Interviewer: The target is a MarR family transcriptional regulator from Burkholderiaceae: MYDMRLDPQGNLLPGKTWDDSPGLPPAEAEMVLSMLDVPITIDRCFVQICGDLAAAAMLTELSTVESETGRHHDWLQVAPDEFARRLALTQSQQRAARRLLRSKGLIAHRRRKTLLADEFRILWPAVLALLQRKAEERTAHIVWPPVRPGQPQQLNQLQEVQS

The starting nanobody is: QVQLVESGGGLVQAGGSLRLSCVVSGSFSDNYIAGWYRQAPGKQRELVAAILPTGITVYVDSVKGRFTISKDNAKKTVYLQMNSLKPEDTADYFCNLDVITDDGISVWGQGTQVTVSS

In silico complex, binder last:
């Protein structure tokens, strides 16, 4: 295991606020790191409800776009080139991911003929329903200490059991 | 050409109850998500409750156990029964209908004001 720091998303953080002389990676690793773009981040909870990494990546990207643009519960424009650039998805992979998300009722998709643009909308009630079901399934497998009177936030104090 | 008209809002004292109605007109697939959202002054619109085509209901934590969403397909009406109302429930309440099929139709009502006095 490298003695290099990772951010909360697990990304490699070379050169961040430590002694940079003895801790630098080998020249080969430095060259690879300098060629890397920002890592693709996929929300684990979306992987669990989609059952597919590409679909989960697309859903994660749409949620990011919604947050960044402030278009909450509204149509989002994301070009195929942007999905390819940010997620490394080919057009064929994008079509398959979109089809899966639509079949699960997690997004709406339309093409605006007047703008020649694809628009997406996250159907948050459906996403939340599946997330809540998955959370209930995980809770059913975890062994918790008994809930004690006066401790309503027991999830913060529970010991996780490996399944 | 789907239209939604909300009703049932008003002024109520804390601990009281209201029933919101959302009457849907027009022709559309029964494969839809119906939801109630609310927006307090200076805040973003937030989901309150929704009912999926499967009949599964979703609630935000702040209203679980107090609010109940339901629908009557014969009347084309979606209801939100609001019990044990609190002043923090004061907001404009909006009905939304998302038809999941081809065009991704999303329709909003005009809203109905709910004011809960302490």

Where do they meet?

Designer: The binder covers a helical patch around target P125, its framework meets target H72 and H73, and its D98 forms a salt bridge with target R121. Numbering is sequential along each chain, with no antibody scheme. All structures and outcomes here are computed and would need testing at the bench.

Interviewer: What does T54D/S106H do?

Designer: It is expected to help, and becomes the baseline. In CDR3, histidine rests against target R121, which serine only grazes, while CDR2 position 54 has no stable contact either way. The pose also shifts, bringing binder V58 against target P125 and L128, so neither replacement earns sole credit.

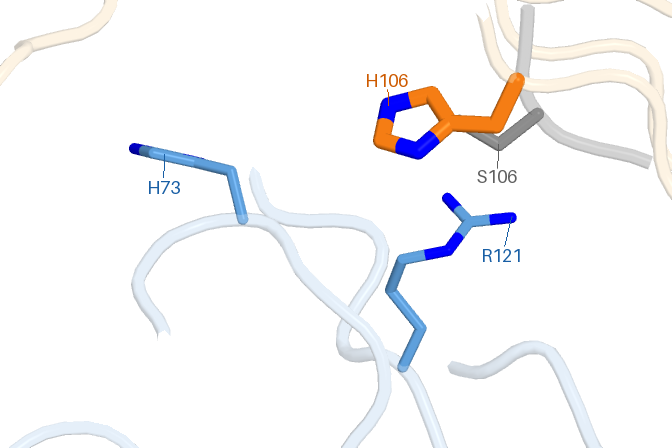
S106H beside target H73 and R121, with the old side chain gray, the new orange and the target blue. These views use one predicted model apiece and draw its polar contacts as dashes; the description keeps to bonds found in a majority of the models.

Interviewer: And I33T/L52F?

Designer: Little change is expected, so the baseline stays. Threonine in CDR1 keeps isoleucine's contact with target P125. Phenylalanine in CDR2 retains target P125 and A126 and adds A129, without evident benefit.

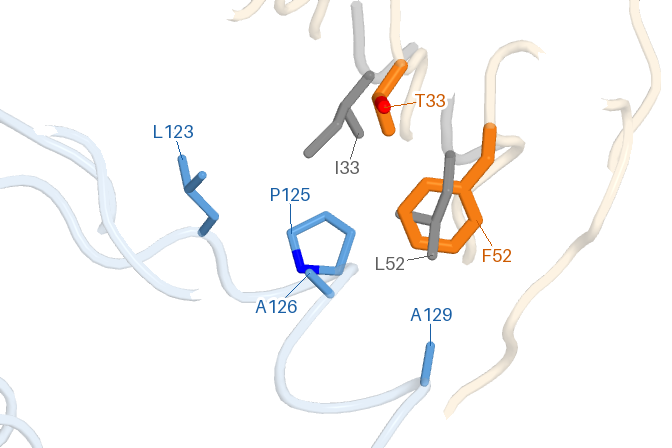
I33T/L52F with target L123, P125, A126 and A129.

Interviewer: What about I105Y in CDR3?

Designer: That is expected to hurt. Isoleucine has no lasting contact, and tyrosine merely brushes target R121. Binder V58 loses target P125, so the cost may be indirect.

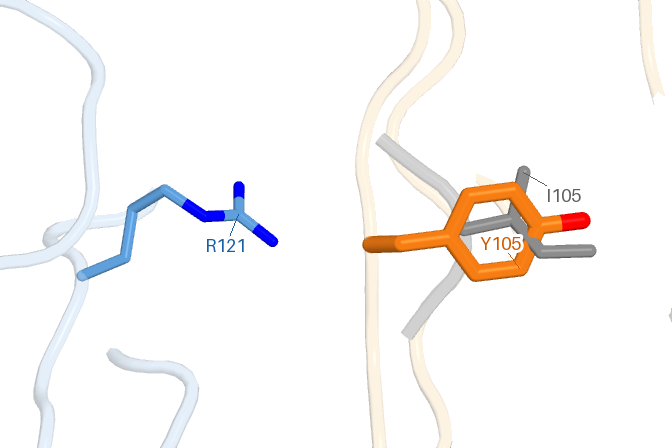
I105Y beside target R121.

Interviewer: How does A50I/D98S fare?

Designer: It is expected to hurt badly, leaving no reliable pose. Serine cannot replace aspartate's charge pairing with target R121, and isoleucine may crowd target P125, where the small CDR2 alanine fits. Either could be responsible.

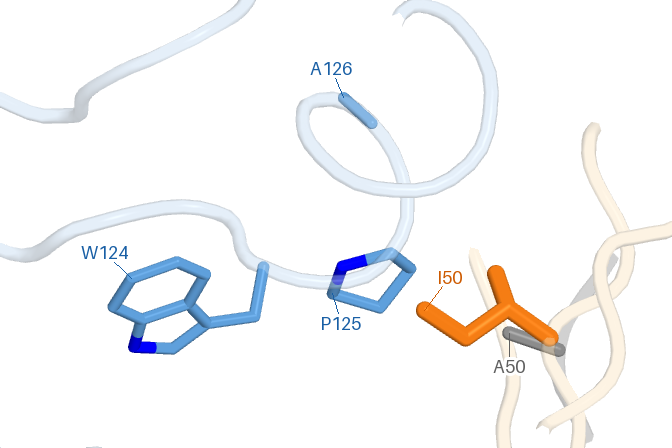
A50I laid onto the earlier pose, with target W124, P125 and A126.

Interviewer: And L52W/V58L?

Designer: This candidate is also expected to hurt greatly. The original CDR2 residues together cover target P125, A126, L128 and A129. With both enlarged, the binder cannot be placed reliably, perhaps for lack of room against the helix.

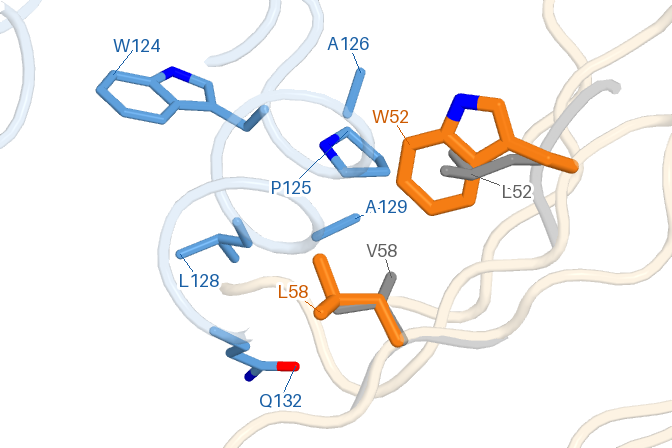
L52W/V58L laid onto the earlier pose, with target W124, P125, A126, L128, A129 and Q132.

Interviewer: What happens with I33V/D98P?

Designer: The pair is expected to hurt severely, and no dependable pose emerges. Valine trims a side chain that touches target P125. Proline removes the charge facing target R121 and may distort CDR3.

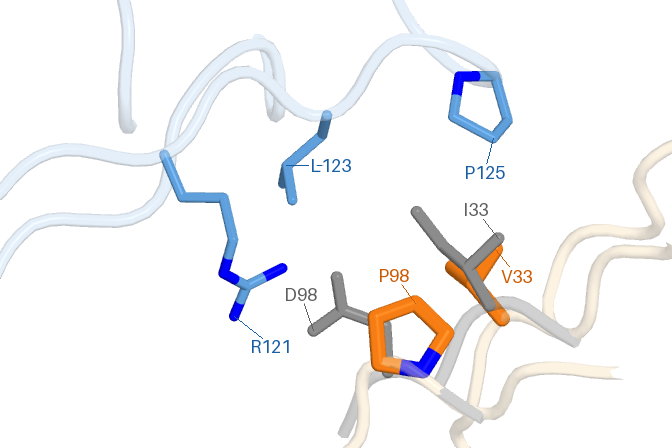
I33V/D98P laid onto the earlier pose, with target R121, L123 and P125.

Interviewer: And I100K in CDR3?

Designer: It should make little difference. Isoleucine lies against target L123, whereas lysine only skims that residue and target G105, suggesting this hydrophobic contact is dispensable.

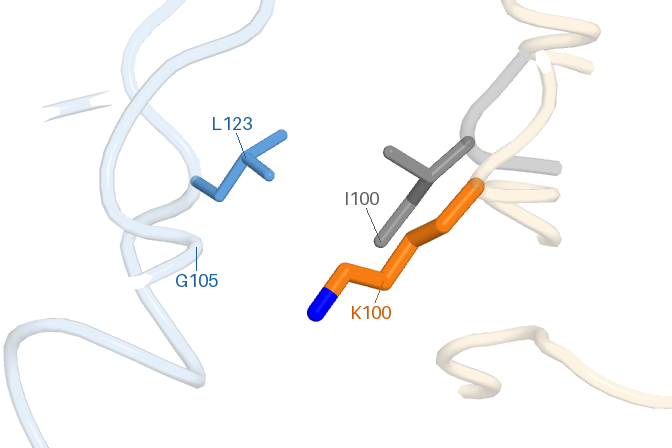
I100K with target G105 and L123.

Interviewer: What about Y59Q?

Designer: It is expected to be neutral. This CDR2 position hydrogen-bonds to target Q132 through its backbone, which glutamine does too.

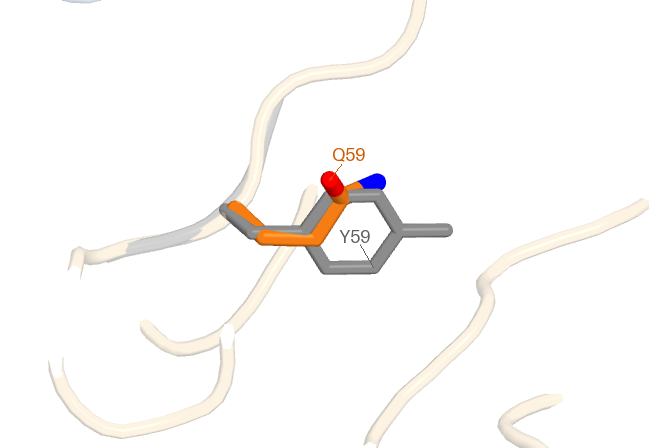
Y59Q, with no target residue near enough to draw.

Interviewer: How about I56D/H106G?

Designer: That is expected to hurt. CDR2 position 56, previously unengaged, gains a salt bridge with target R133. However, glycine gives up most of histidine's contact with target R121, and binder V58 loses target P125. Those losses may outweigh the new charge pair.

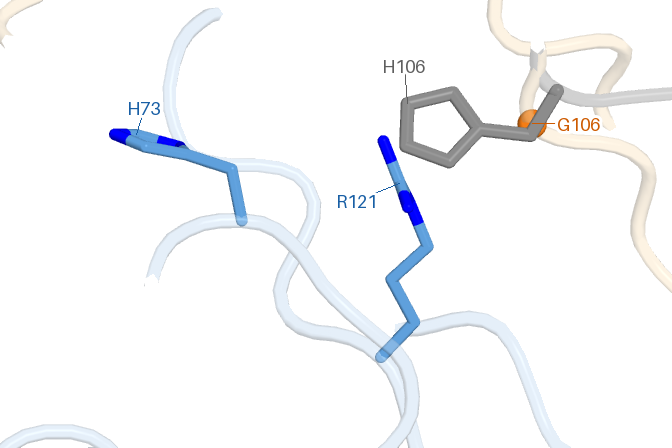
H106G beside target H73 and R121.

Interviewer: And T57L/H106S?

Designer: This is expected to help, and both carry forward alongside T54D. Where histidine leans on target R121, the restored serine also hydrogen-bonds to it and meets target W75. Binder N96 gains a hydrogen bond to that arginine too. CDR2 position 57 has no stable contact before or after. Since favorable pairs include both directions of the swap at 106, serine alone cannot be credited.

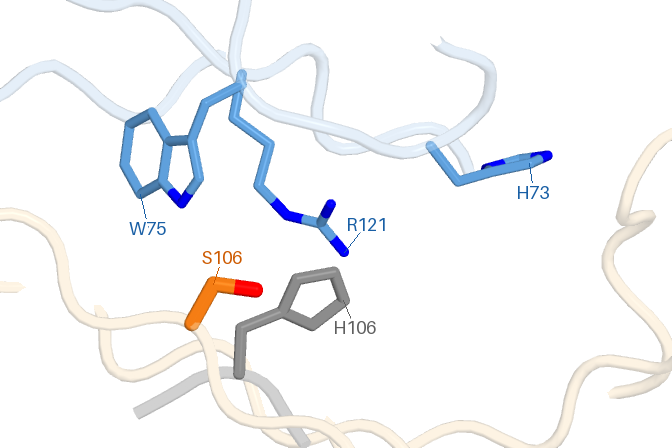
H106S with target H73, W75 and R121.

Interviewer: What does D98A do alone?

Designer: It is expected to hurt sharply. Aspartate pairs with target R121 and touches target L123; alanine loses both and only grazes target A126. Binder L52 and V58 lose helix contacts too, suggesting that the aspartate holds the wider interface in position.

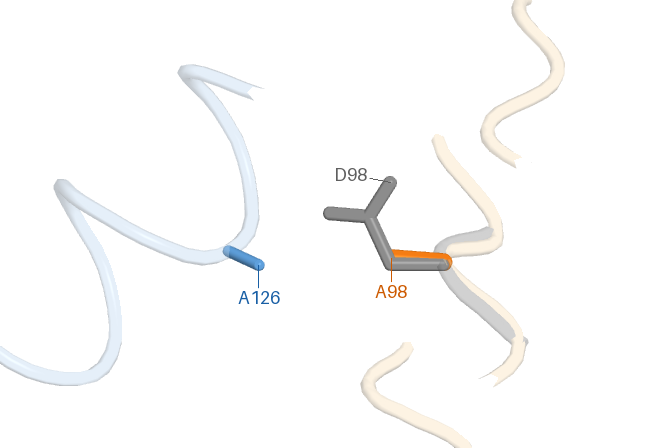
D98A near target A126, with the old binder laid onto the new pose.

Interviewer: And L52A/Y59W?

Designer: Together they are expected to hurt. Leucine's packing against target P125 and A126 dwindles to light contact with P125 and A129, plausibly because alanine is too short. Binder position 59 also loses its backbone bond to target Q132.

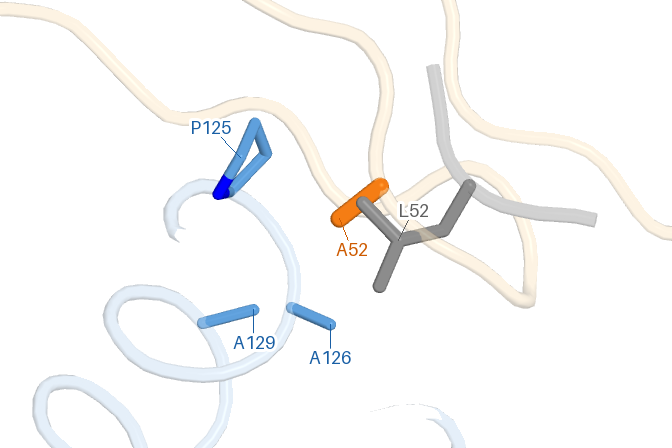
L52A with target P125, A126 and A129.

Interviewer: What about Y59R/G104Q?

Designer: No real change is expected. Arginine loses the backbone bond to target Q132, suggesting that bond matters little. In CDR3, glutamine skims target H109 and R110 much as glycine does.

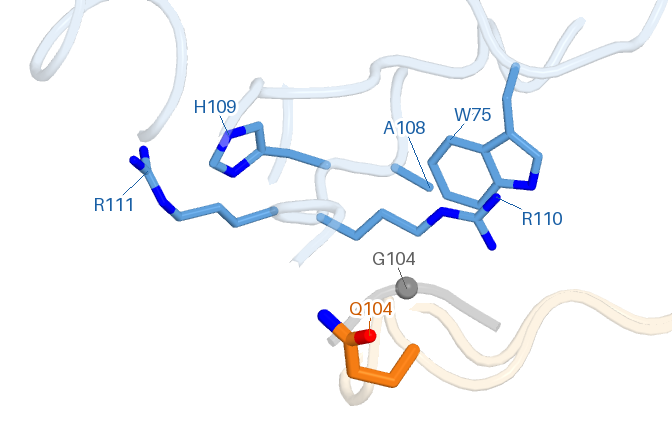
G104Q with target W75, A108, H109, R110 and R111.

Interviewer: How does A50W/D103W fare?

Designer: It is expected to hurt heavily, with no trustworthy pose. Binder A50 sits against target P125, whereas binder D103 only brushes target H109 and R110. Crowding at 50 seems the likelier cause, though it is not isolated.

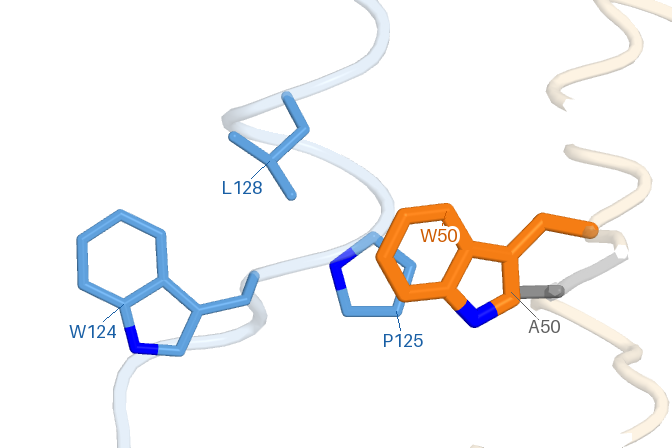
A50W with target W124, P125 and L128.

Interviewer: And G104P?

Designer: This replacement is expected to help, and joins the baseline. Glycine's glancing contacts become close packing against target W75, A108, H109 and R110, with a backbone hydrogen bond to R110. Proline's ring adds nonpolar surface and may steady the loop against the strand. Binder D103 gains a salt bridge with target R112, while binder D102 loses one with target R102.

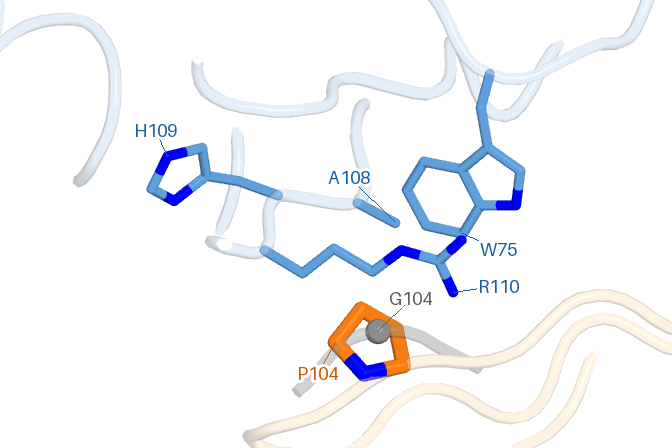
G104P with target W75, A108, H109 and R110.

Interviewer: What happens with D103E/S106R?

Designer: It is expected to hurt substantially. Glutamate keeps the charge but loses the bridge to target R112. Arginine reaches target H73, yet puts positive charge beside target R121, where serine offers a hydrogen bond. Binder N96 and D98 lose contacts as well, possibly because repulsion disturbs that cluster.

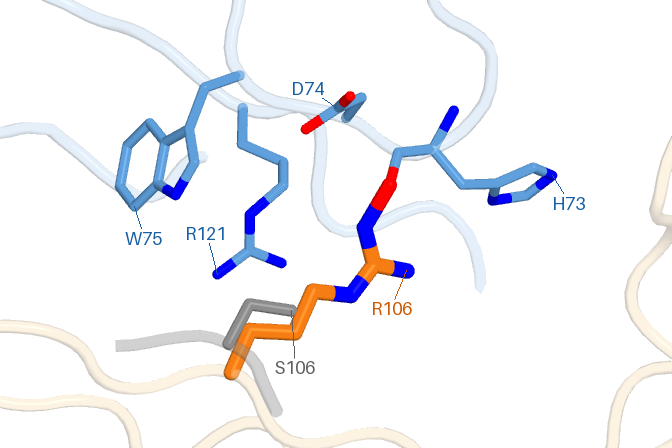
S106R with target H73, D74, W75 and R121.

Interviewer: And Y59H?

Designer: It is expected neither to help nor to hurt. Histidine preserves the backbone bond to target Q132, consistent with a tolerant position.

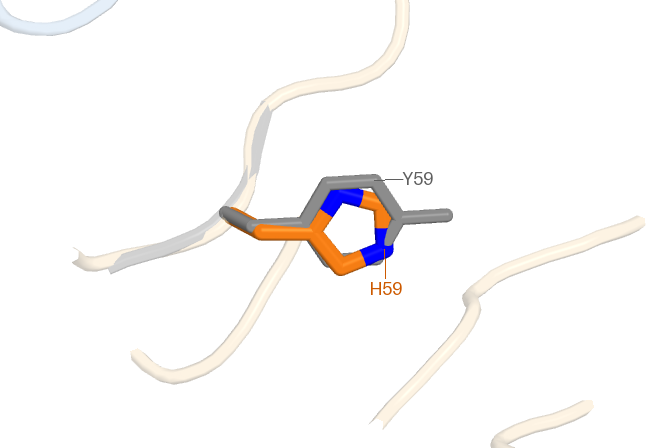
Y59H, with no target residue close enough to show.

Interviewer: What about N96E/S106W?

Designer: That is expected to hurt a great deal. Despite its complementary charge, glutamate loses asparagine's hydrogen bond to target R121. Tryptophan spreads across target H73, D74, W75 and R121 but lacks serine's hydrogen bond, and binder D98 loses its packing. The added bulk may displace these polar partners.

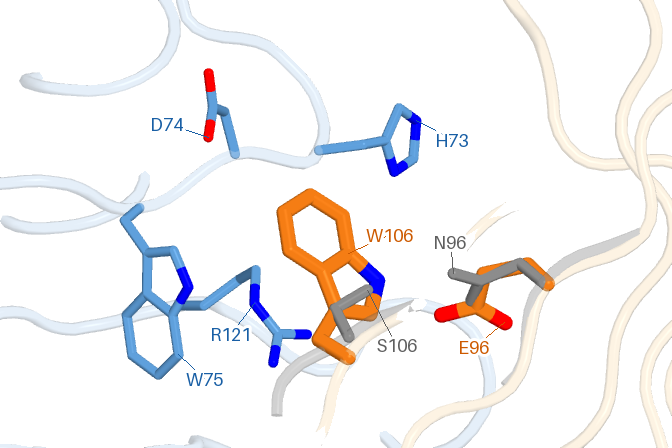
N96E/S106W with target H73, D74, W75 and R121, the old binder laid onto the new pose.

Interviewer: Which candidate is best overall?

Designer: The one carrying T54D/T57L/G104P, a combination expected to help greatly relative to the start: QVQLVESGGGLVQAGGSLRLSCVVSGSFSDNYIAGWYRQAPGKQRELVAAILPDGILVYVDSVKGRFTISKDNAKKTVYLQMNSLKPEDTADYFCNLDVITDDPISVWGQGTQVTVSS

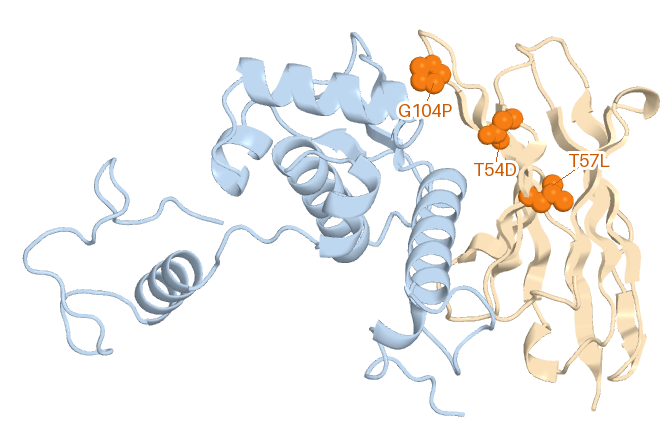
The final complex, with the target pale blue, the binder pale orange and changed side chains as orange spheres.

Interviewer: What does this target want from a binder?

Designer: The predictions favor compact polar partners around target R121: binder D98 above all, supported by N96 and S106. They favor proline at 104 against target W75 and the nearby strand, with binder D103 facing target R112. Over the helix around target P125, they favor modest hydrophobic side chains, namely binder A50, L52 and V58. Binder D54 and L57 are retained, though contacts do not explain their contribution, and positions 59 and 100 tolerate change.

They argue against removing the binder's aspartate at 98. From paired replacements, and so less certainly, they also discourage bulk at 50, enlarging 52 and 58 together, shrinking 52 to alanine, and placing arginine or tryptophan at 106.